The target is the bacterial reactive intermediate deaminase TdcF.

Target sequence: MAGDDAVAPGSSPGPVPVEVPSLAKPGGHYSHACTGGGWVFVSGQLPIAPDGTRRVDASFEDQAAQVLANVREALLAAGSGVDRLVQVRVYVDDIANWPAFDGLYRQWVGSSRPARAVIPTGPLHFGLKVEMEATALL

Starting binder sequence: SEEEAEKLMNATFQLITTAPPKISKELEEARKKFLKLLSARGENGGDRPFTEEELELAKKIIELINQ

A model of the two together, with the target as the first chain:
Amino acid sequence: MAGDDAVAPGSSPGPVPVEVPSLAKPGGHYSHACTGGGWVFVSGQLPIAPDGTRRVDASFEDQAAQVLANVREALLAAGSGVDRLVQVRVYVDDIANWPAFDGLYRQWVGSSRPARAVIPTGPLHFGLKVEMEATALL
Amino acid sequence: SEEEAEKLMNATFQLITTAPPKISKELEEARKKFLKLLSARGENGGDRPFTEEELELAKKIIELINQ
Repeated sequence: MAGDDAVAPGSSPGPVPVEVPSLAKPGGHYSHACTGGGWVFVSGQLPIAPDGTRRVDASFEDQAAQVLANVREALLAAGSGVDRLVQVRVYVDDIANWPAFDGLYRQWVGSSRPARAVIPTGPLHFGLKVEMEATALL
Repeated sequence: SEEEAEKLMNATFQLITTAPPKISKELEEARKKFLKLLSARGENGGDRPFTEEELELAKKIIELINQ
């Protein structure tokens, strides 16, 4: 007697939310990542530590490093990885931080060259300085 | 070689961004300096050769993590 999946995909595959236990719980009604159609979509990650600490007082560099780590964790939990990235979108509250982000990002992304935009925004949640969303292949 | 240097720097960055907070004050200081050096590379497009300071700091961080 096979168990019945509560979310059996039926004839039409729906999106699959991804649990990411290595990250703090999402701060709203969303998942850290969601898969569908062979793709992984990673929600905008903020500089929030795994224990939920909002790193608002940390340097830009520390905040960016936390965001990059969080995106990596979400990709891994989904069964993907940084080497599978297709696109990233980065939001900074101050465009003056673009070069600093780029330097850290360069080391994080390794040899991959996904599509990228880095966009200055108004204030981000909680006064944080950087946020990043990503799309990857499974 | 330049390829070996890049592998070292990428591996070091990954290590310092995936582990729980470091307890050693020396490791914490090295991590902050490493991130600052990497951020500075963005000012010139990031393609210049790694400096001796960058490579030595990466090696020190790996040594500190493995203690």

All structures and outcomes below are predictions from a structural model, and none has been verified by measurement.

Q: With the starting binder as the baseline, what does F to H at position 13, in its first helix, do?

A: The design ranks far lower. Binder F13 lies against target L68, L104, Q107 and W108, whereas with histidine the model finds no reliable binding arrangement. This largely hydrophobic patch probably suits a nonpolar ring better than a smaller, polar one.

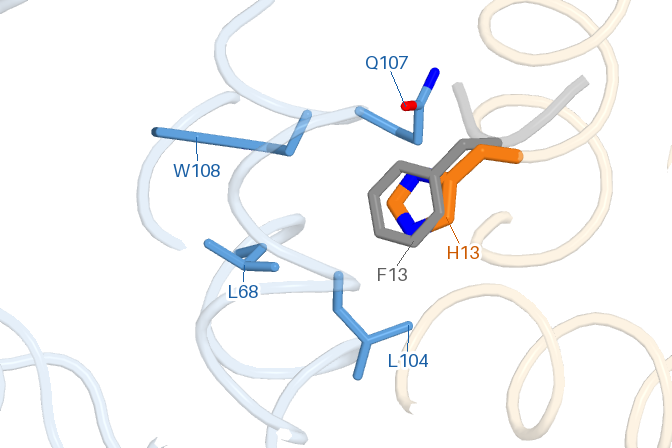
F to H at position 13, with the old side chain gray, the new one orange, and target L68, L104, Q107 and W108 blue. Here and below, any dashes link polar atoms that lie close in one sampled model; the text follows the consensus of the predictions, so the two can differ.

Q: What about M to Q at position 9, one turn earlier?

A: It ranks far lower. Binder M9 only grazes target Q107, so its contacts do not explain why the variant has no dependable placement. Methionine may help support the binder's own fold.

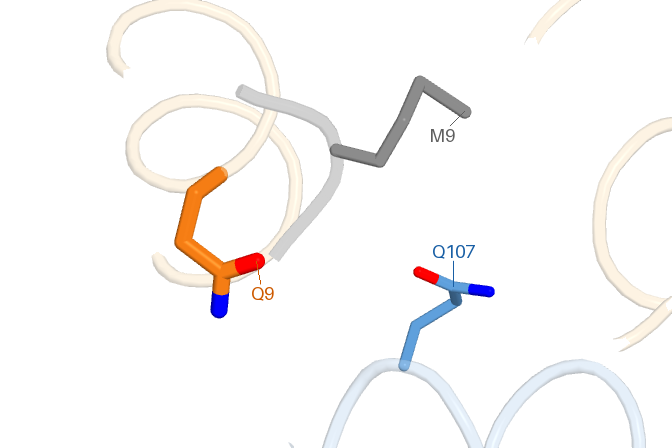
M to Q at position 9, beside target Q107.

Q: How do L to K at position 38 and S to M at 39, in the second helix, fare with F to Q at loop position 50?

A: Together they rank far lower. Binder L38 rests on target L104 and Q107, S39 on target E61 and A100, and F50 on target Q107. The variant has no clear docking position. Lost hydrophobic packing or crowding could be responsible.

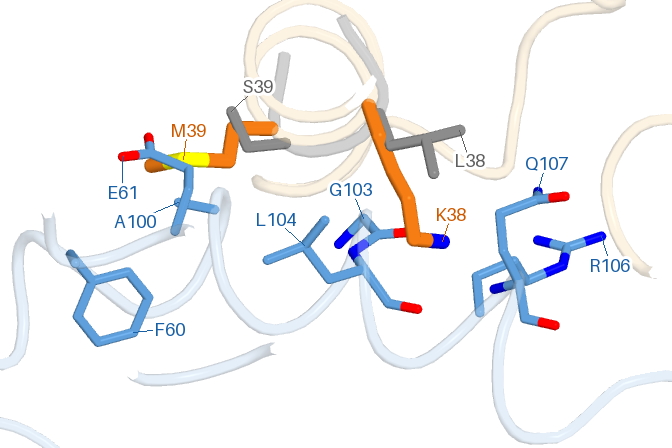
S to M at position 39 and L to K at 38, overlaid on the baseline pose near target E61, A100, L104 and Q107.

Q: What follows from L to K at position 35, in the second helix?

A: The result ranks far below the baseline. Binder L35 sits against target E61, D62, A65 and L104, and lysine leaves the complex uncertain. Despite the nearby acids, this spot appears to need nonpolar packing more than a positive charge.

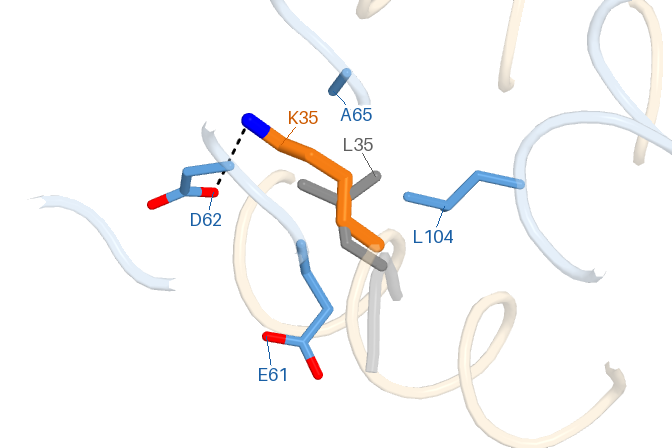
L to K at position 35, with target E61, D62, A65 and L104.

Q: Suppose L to F at position 35 comes with E to R at 43 and G to L at 45?

A: This ranks lower. Binder F35 keeps leucine's contacts except the one with target D62. Binder R43 meets target P99 as glutamate did, while loop position 45 loses its faint contact with target R106. Binder K36 gains packing against target E61. No single edit can be blamed.

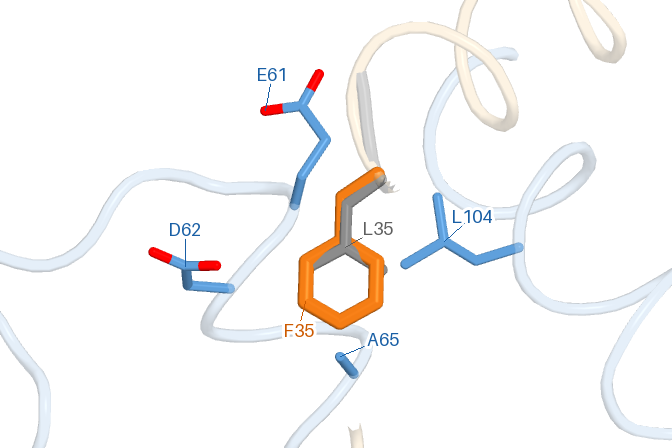
L to F at position 35, with target E61, D62, A65 and L104.

Q: What do T to F at position 17, L to K at 35 and S to Q at 39 do together?

A: They rank far lower. Binder T17 lightly touches target A65 and A69, and L35 and S39 both meet target E61, but the variant cannot be placed reliably. Lysine at 35 is damaging alone, so this step says little about the other edits.

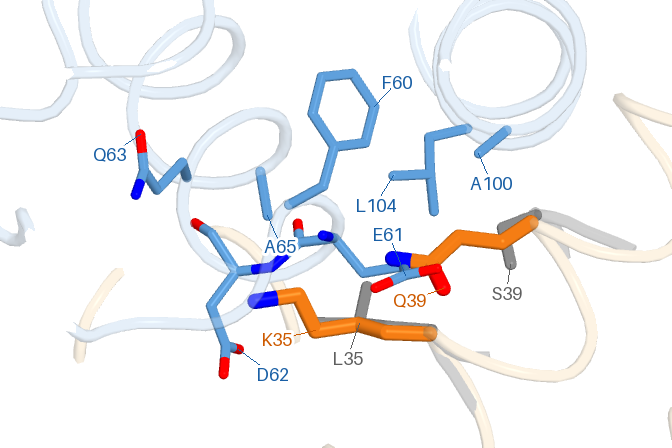
L to K at position 35 and S to Q at 39, overlaid on the baseline pose near target E61, D62, A65 and A100.

Q: How does N to Q at position 10, in the first helix, compare?

A: It ranks about the same, and the baseline stays. Both amides skim target Q107 and G110, so the extra length seems to add nothing. Binder K32 loses its salt bridge to target D62 at no evident cost.

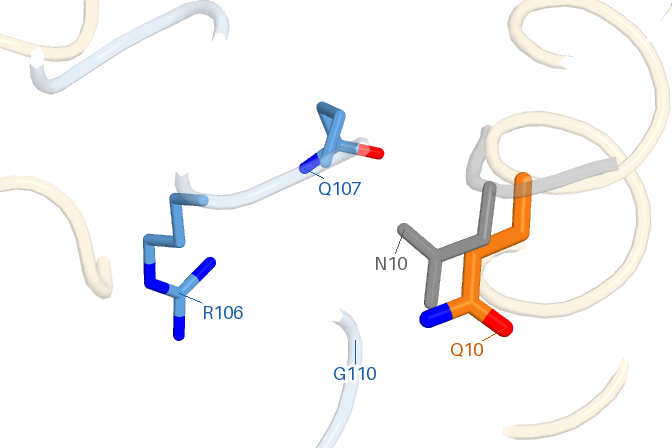
N to Q at position 10, near target R106, Q107 and G110.

Q: What happens with M to T at position 9, F to I at 13 and L to H at 38?

A: The design ranks far lower. Binder F13 and L38 both cover target L104 and Q107, with M9 at the margin, and the variant has no settled placement. Shrinking one hydrophobic side chain and making two others polar plausibly undermines this cluster.

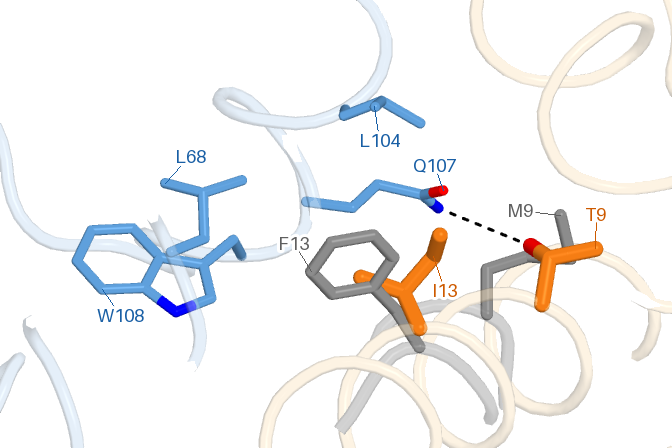
F to I at position 13 and M to T at 9, with target L68, L104, Q107 and W108.

Q: And F to Q at position 13, R to F at 31 and S to Y at 39?

A: These rank far lower. The edits remove binder F13's ring from the hydrophobic patch, remove the charge pairing binder R31 with target D62, and enlarge the side chain beside target A100. Any of these might explain why no reliable complex emerges.

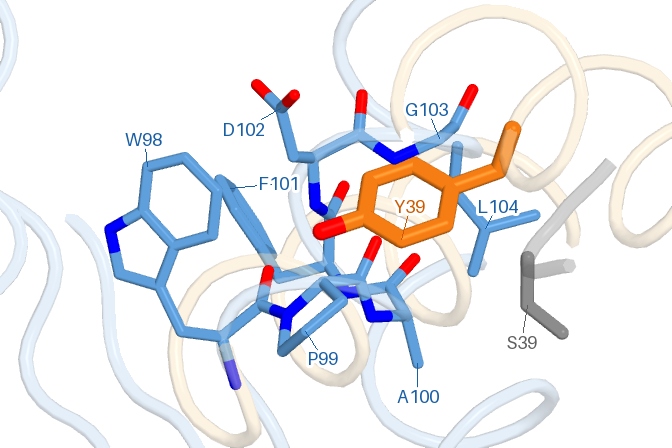
S to Y at position 39, overlaid on the baseline pose near target P99, A100, G103 and L104.

Q: What does S to A at position 39 do alone?

A: It ranks higher and becomes the baseline. Alanine keeps serine's packing against target E61 and A100 while giving up the hydrogen bond to E61. A small nonpolar group may fit better because burying a hydroxyl can cost more than its hydrogen bond repays.

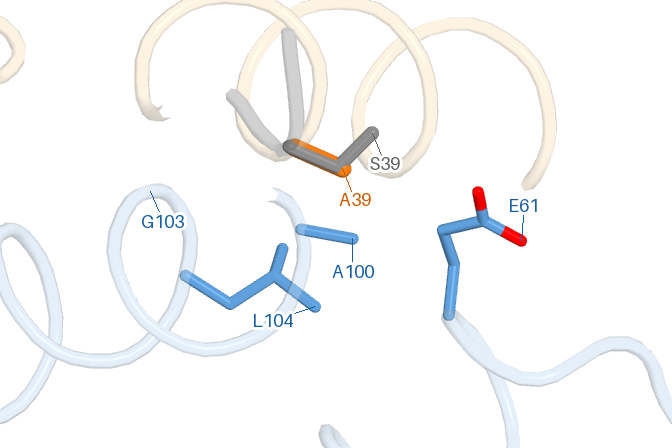
S to A at position 39, with target E61, A100, G103 and L104.

Q: With binder A39 in place, how do N to S at position 10, K to T at 32 and E to L at 43 fare?

A: They rank about level and are not kept. Where asparagine only brushed target Q107, binder S10 hydrogen bonds to its side chain and backbone, but binder F13 and F50 stop packing against it. Binder T32 loses a slight contact with target D62, and L43 still meets target P99. Gains and losses may cancel.

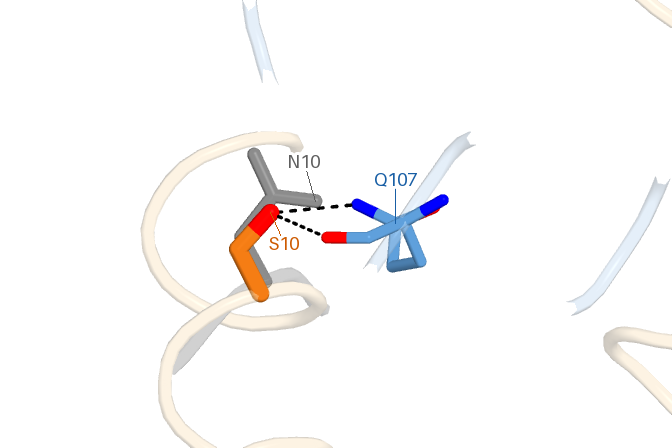
N to S at position 10, beside target Q107.

Q: What comes of T to V at position 17, A to S at 39 and G to F at 42?

A: The combination ranks lower. Faint contacts become real packing, with binder V17 on target A65 and A69 and binder F42 on target W98, P99 and D102. Binder S39 regains its hydrogen bond to target E61, while binder F50 leaves target Q107. Undoing the favorable alanine edit probably contributes, and the added contacts do not compensate.

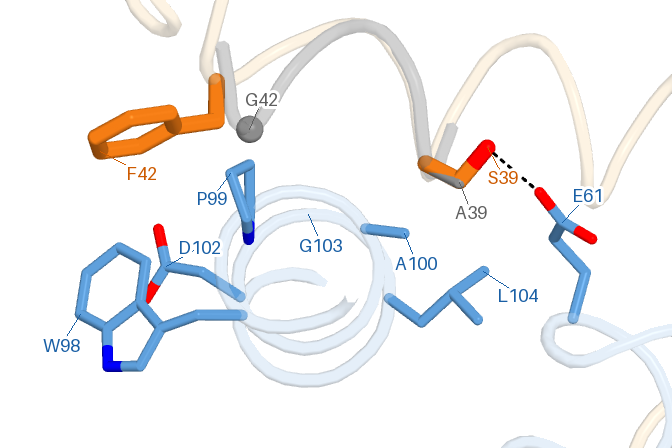
A to S at position 39 and G to F at 42, with target E61, W98, P99, A100 and D102.

Q: How about A to D at position 39?

A: It ranks far lower. Binder A39 nestles against target E61 and A100, and with aspartate the docking becomes uncertain. The likely problem is a negative charge placed in a snug site next to another acid.

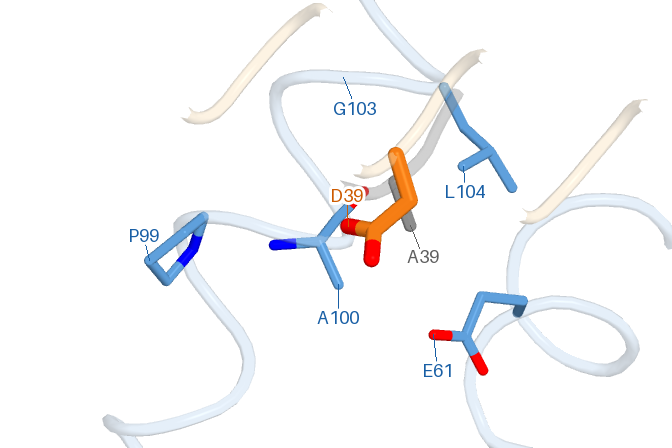
A to D at position 39, with target E61, A100 and L104.

Q: What do A to M at position 39, G to L at 42 and E to L at 43 produce?

A: A design that ranks far lower. Binder A39, G42 and E43 face the target helix around P99, A100 and G103, and the variant finds no clear fit. Leucine at 43 was tolerated in an earlier combination, so bulk at 39 or 42 is the likelier cause.

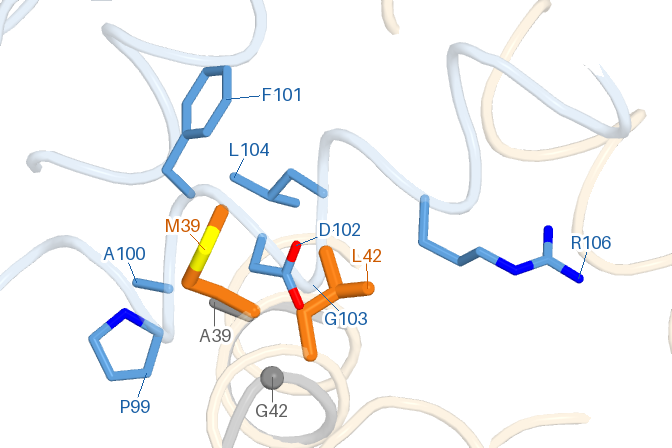
A to M at position 39 and G to L at 42, overlaid on the baseline pose near target P99, A100, D102 and G103.

Q: Where do M to L at position 9, F to R at 13 and F to T at 50 leave the design?

A: It ranks far lower. All three original residues touch target Q107, M9 only lightly, and F13 also lies on target W108. The variant has no trustworthy placement. Arginine in the hydrophobic patch is a plausible cause, though this step does not isolate it.

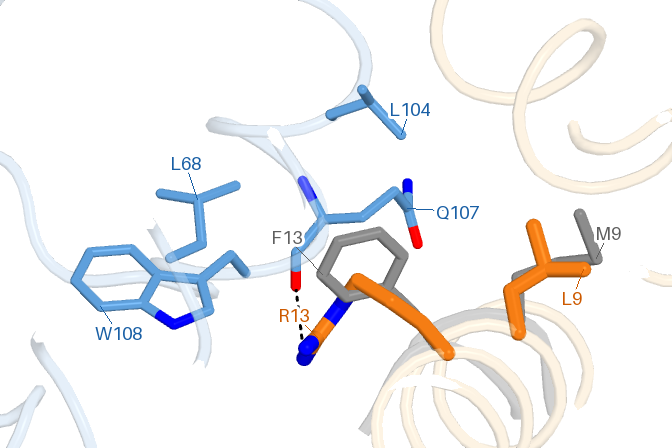
F to R at position 13 and M to L at 9, with target L68, L104, Q107 and W108.

Q: What is the effect of T to I at position 17, in the first helix?

A: The design ranks higher, and the edit is carried forward. Threonine hardly reaches target A65 and A69, whereas isoleucine packs against both. A larger nonpolar side chain probably covers their methyl groups better. Binder Q14 also gains a hydrogen bond to the backbone of target W108.

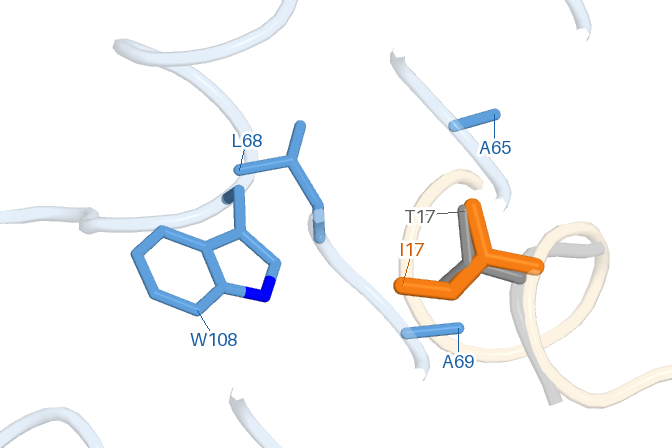
T to I at position 17, with target A65, L68, A69 and W108.

Q: With binder I17 and A39 in place, what do N to S at position 10, Q to N at 14 and L to Y at 35 do?

A: They rank higher, and all three join the baseline. Binder S10 turns a glancing contact with target Q107 into packing and hydrogen bonds. Binder N14 keeps the backbone bond to target W108, packs against that residue and also bonds to the backbone of target Q107. Binder Y35 covers target E61, D62 and A65 but no longer L104. Elsewhere, binder I17 loses packing on target A65, and binder F50 on target Q107. The shorter polar side chains may help, but no edit can be credited separately.

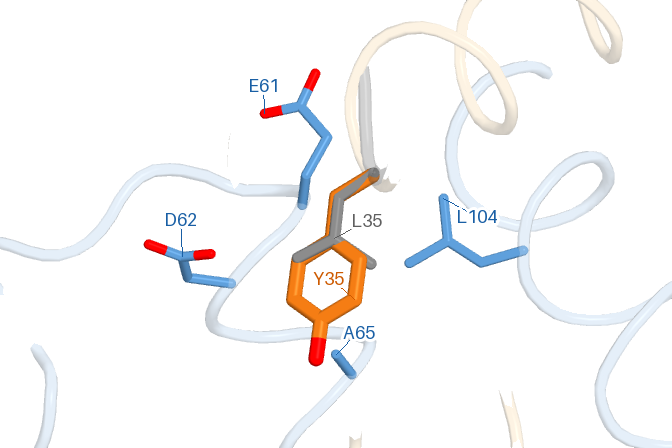
L to Y at position 35, with target E61, D62, A65 and L104.

Q: How do M to N at position 9, Y to L at 35 and G to N at 42 compare?

A: They rank far lower. Binder Y35 lies on target E61, D62 and A65, while binder M9 and G42 make only marginal contacts. The variant's placement is unresolved. Since leucine at 35 served in earlier baselines, suspicion falls more on the two asparagines.

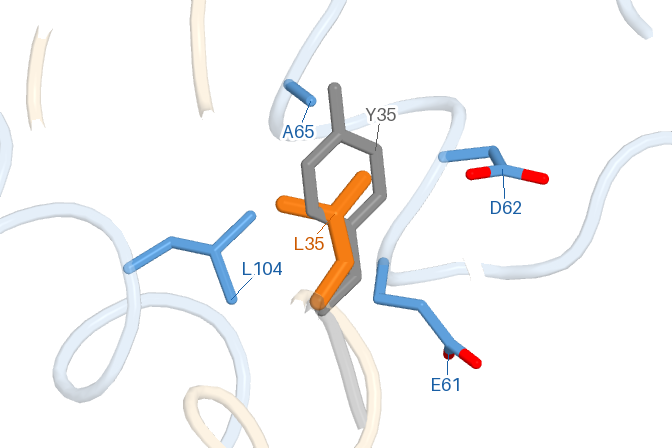
Y to L at position 35, with target E61, D62, A65 and L104.

Q: What does Y to K at position 35 do alone?

A: It ranks far lower. Lysine touches the same target residues as tyrosine and adds a salt bridge to target D62. Binder T18 gains contact with target R72, and binder R31 no longer sits near the like charge of target R55. However, binder N14 loses its bond to the backbone of target Q107 and its packing on target W108. A salt bridge apparently cannot replace the ring's broad surface, and the binder may shift as a result.

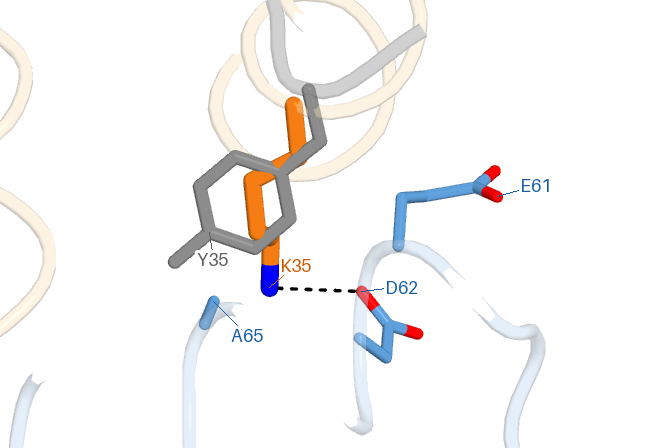
Y to K at position 35, with target E61, D62 and A65.

The best design overall carries S10, N14, I17, Y35 and A39, and ranks far higher than the start, with a well-defined predicted interface.

Final binder sequence: SEEEAEKLMSATFNLIITAPPKISKELEEARKKFYKLLAARGENGGDRPFTEEELELAKKIIELINQ

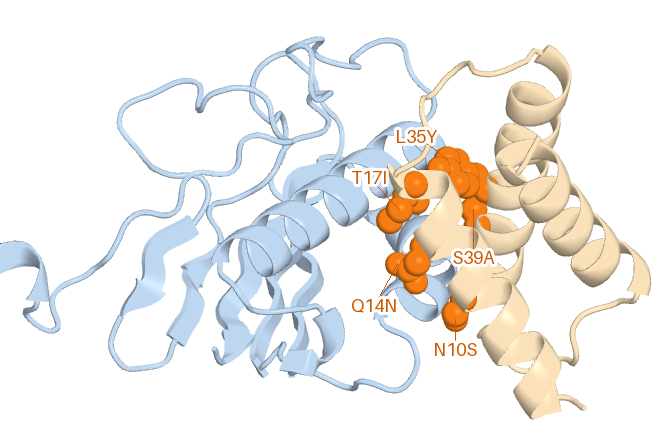
The final complex, with the target pale blue, the binder pale orange and side chains that differ from the start as orange spheres.

The predictions favor a hydrophobic center, with binder F13 on target L68, L104 and W108 and binder L38 on target L104 and Q107. Around it, they favor isoleucine at binder position 17, near target A69, and a small nonpolar alanine at 39, against target E61 and A100. Binder position 35 suits leucine or tyrosine, which pack over target E61, D62 and A65.

At the rim, the best design uses short polar side chains, S10 and N14, to hydrogen bond with target Q107 and the backbone of target W108. Binder E6 and D47 form salt bridges with target R106, which also bonds to the backbone of binder G46, and binder R31 pairs with target D62. The separate worth of these links is untested.

The predictions argue against replacing binder F13, making position 9 polar, putting lysine at 35 or putting aspartate at 39. Bulky residues at 39 and polar ones at 38 also look unfavorable, although they appear only alongside other edits.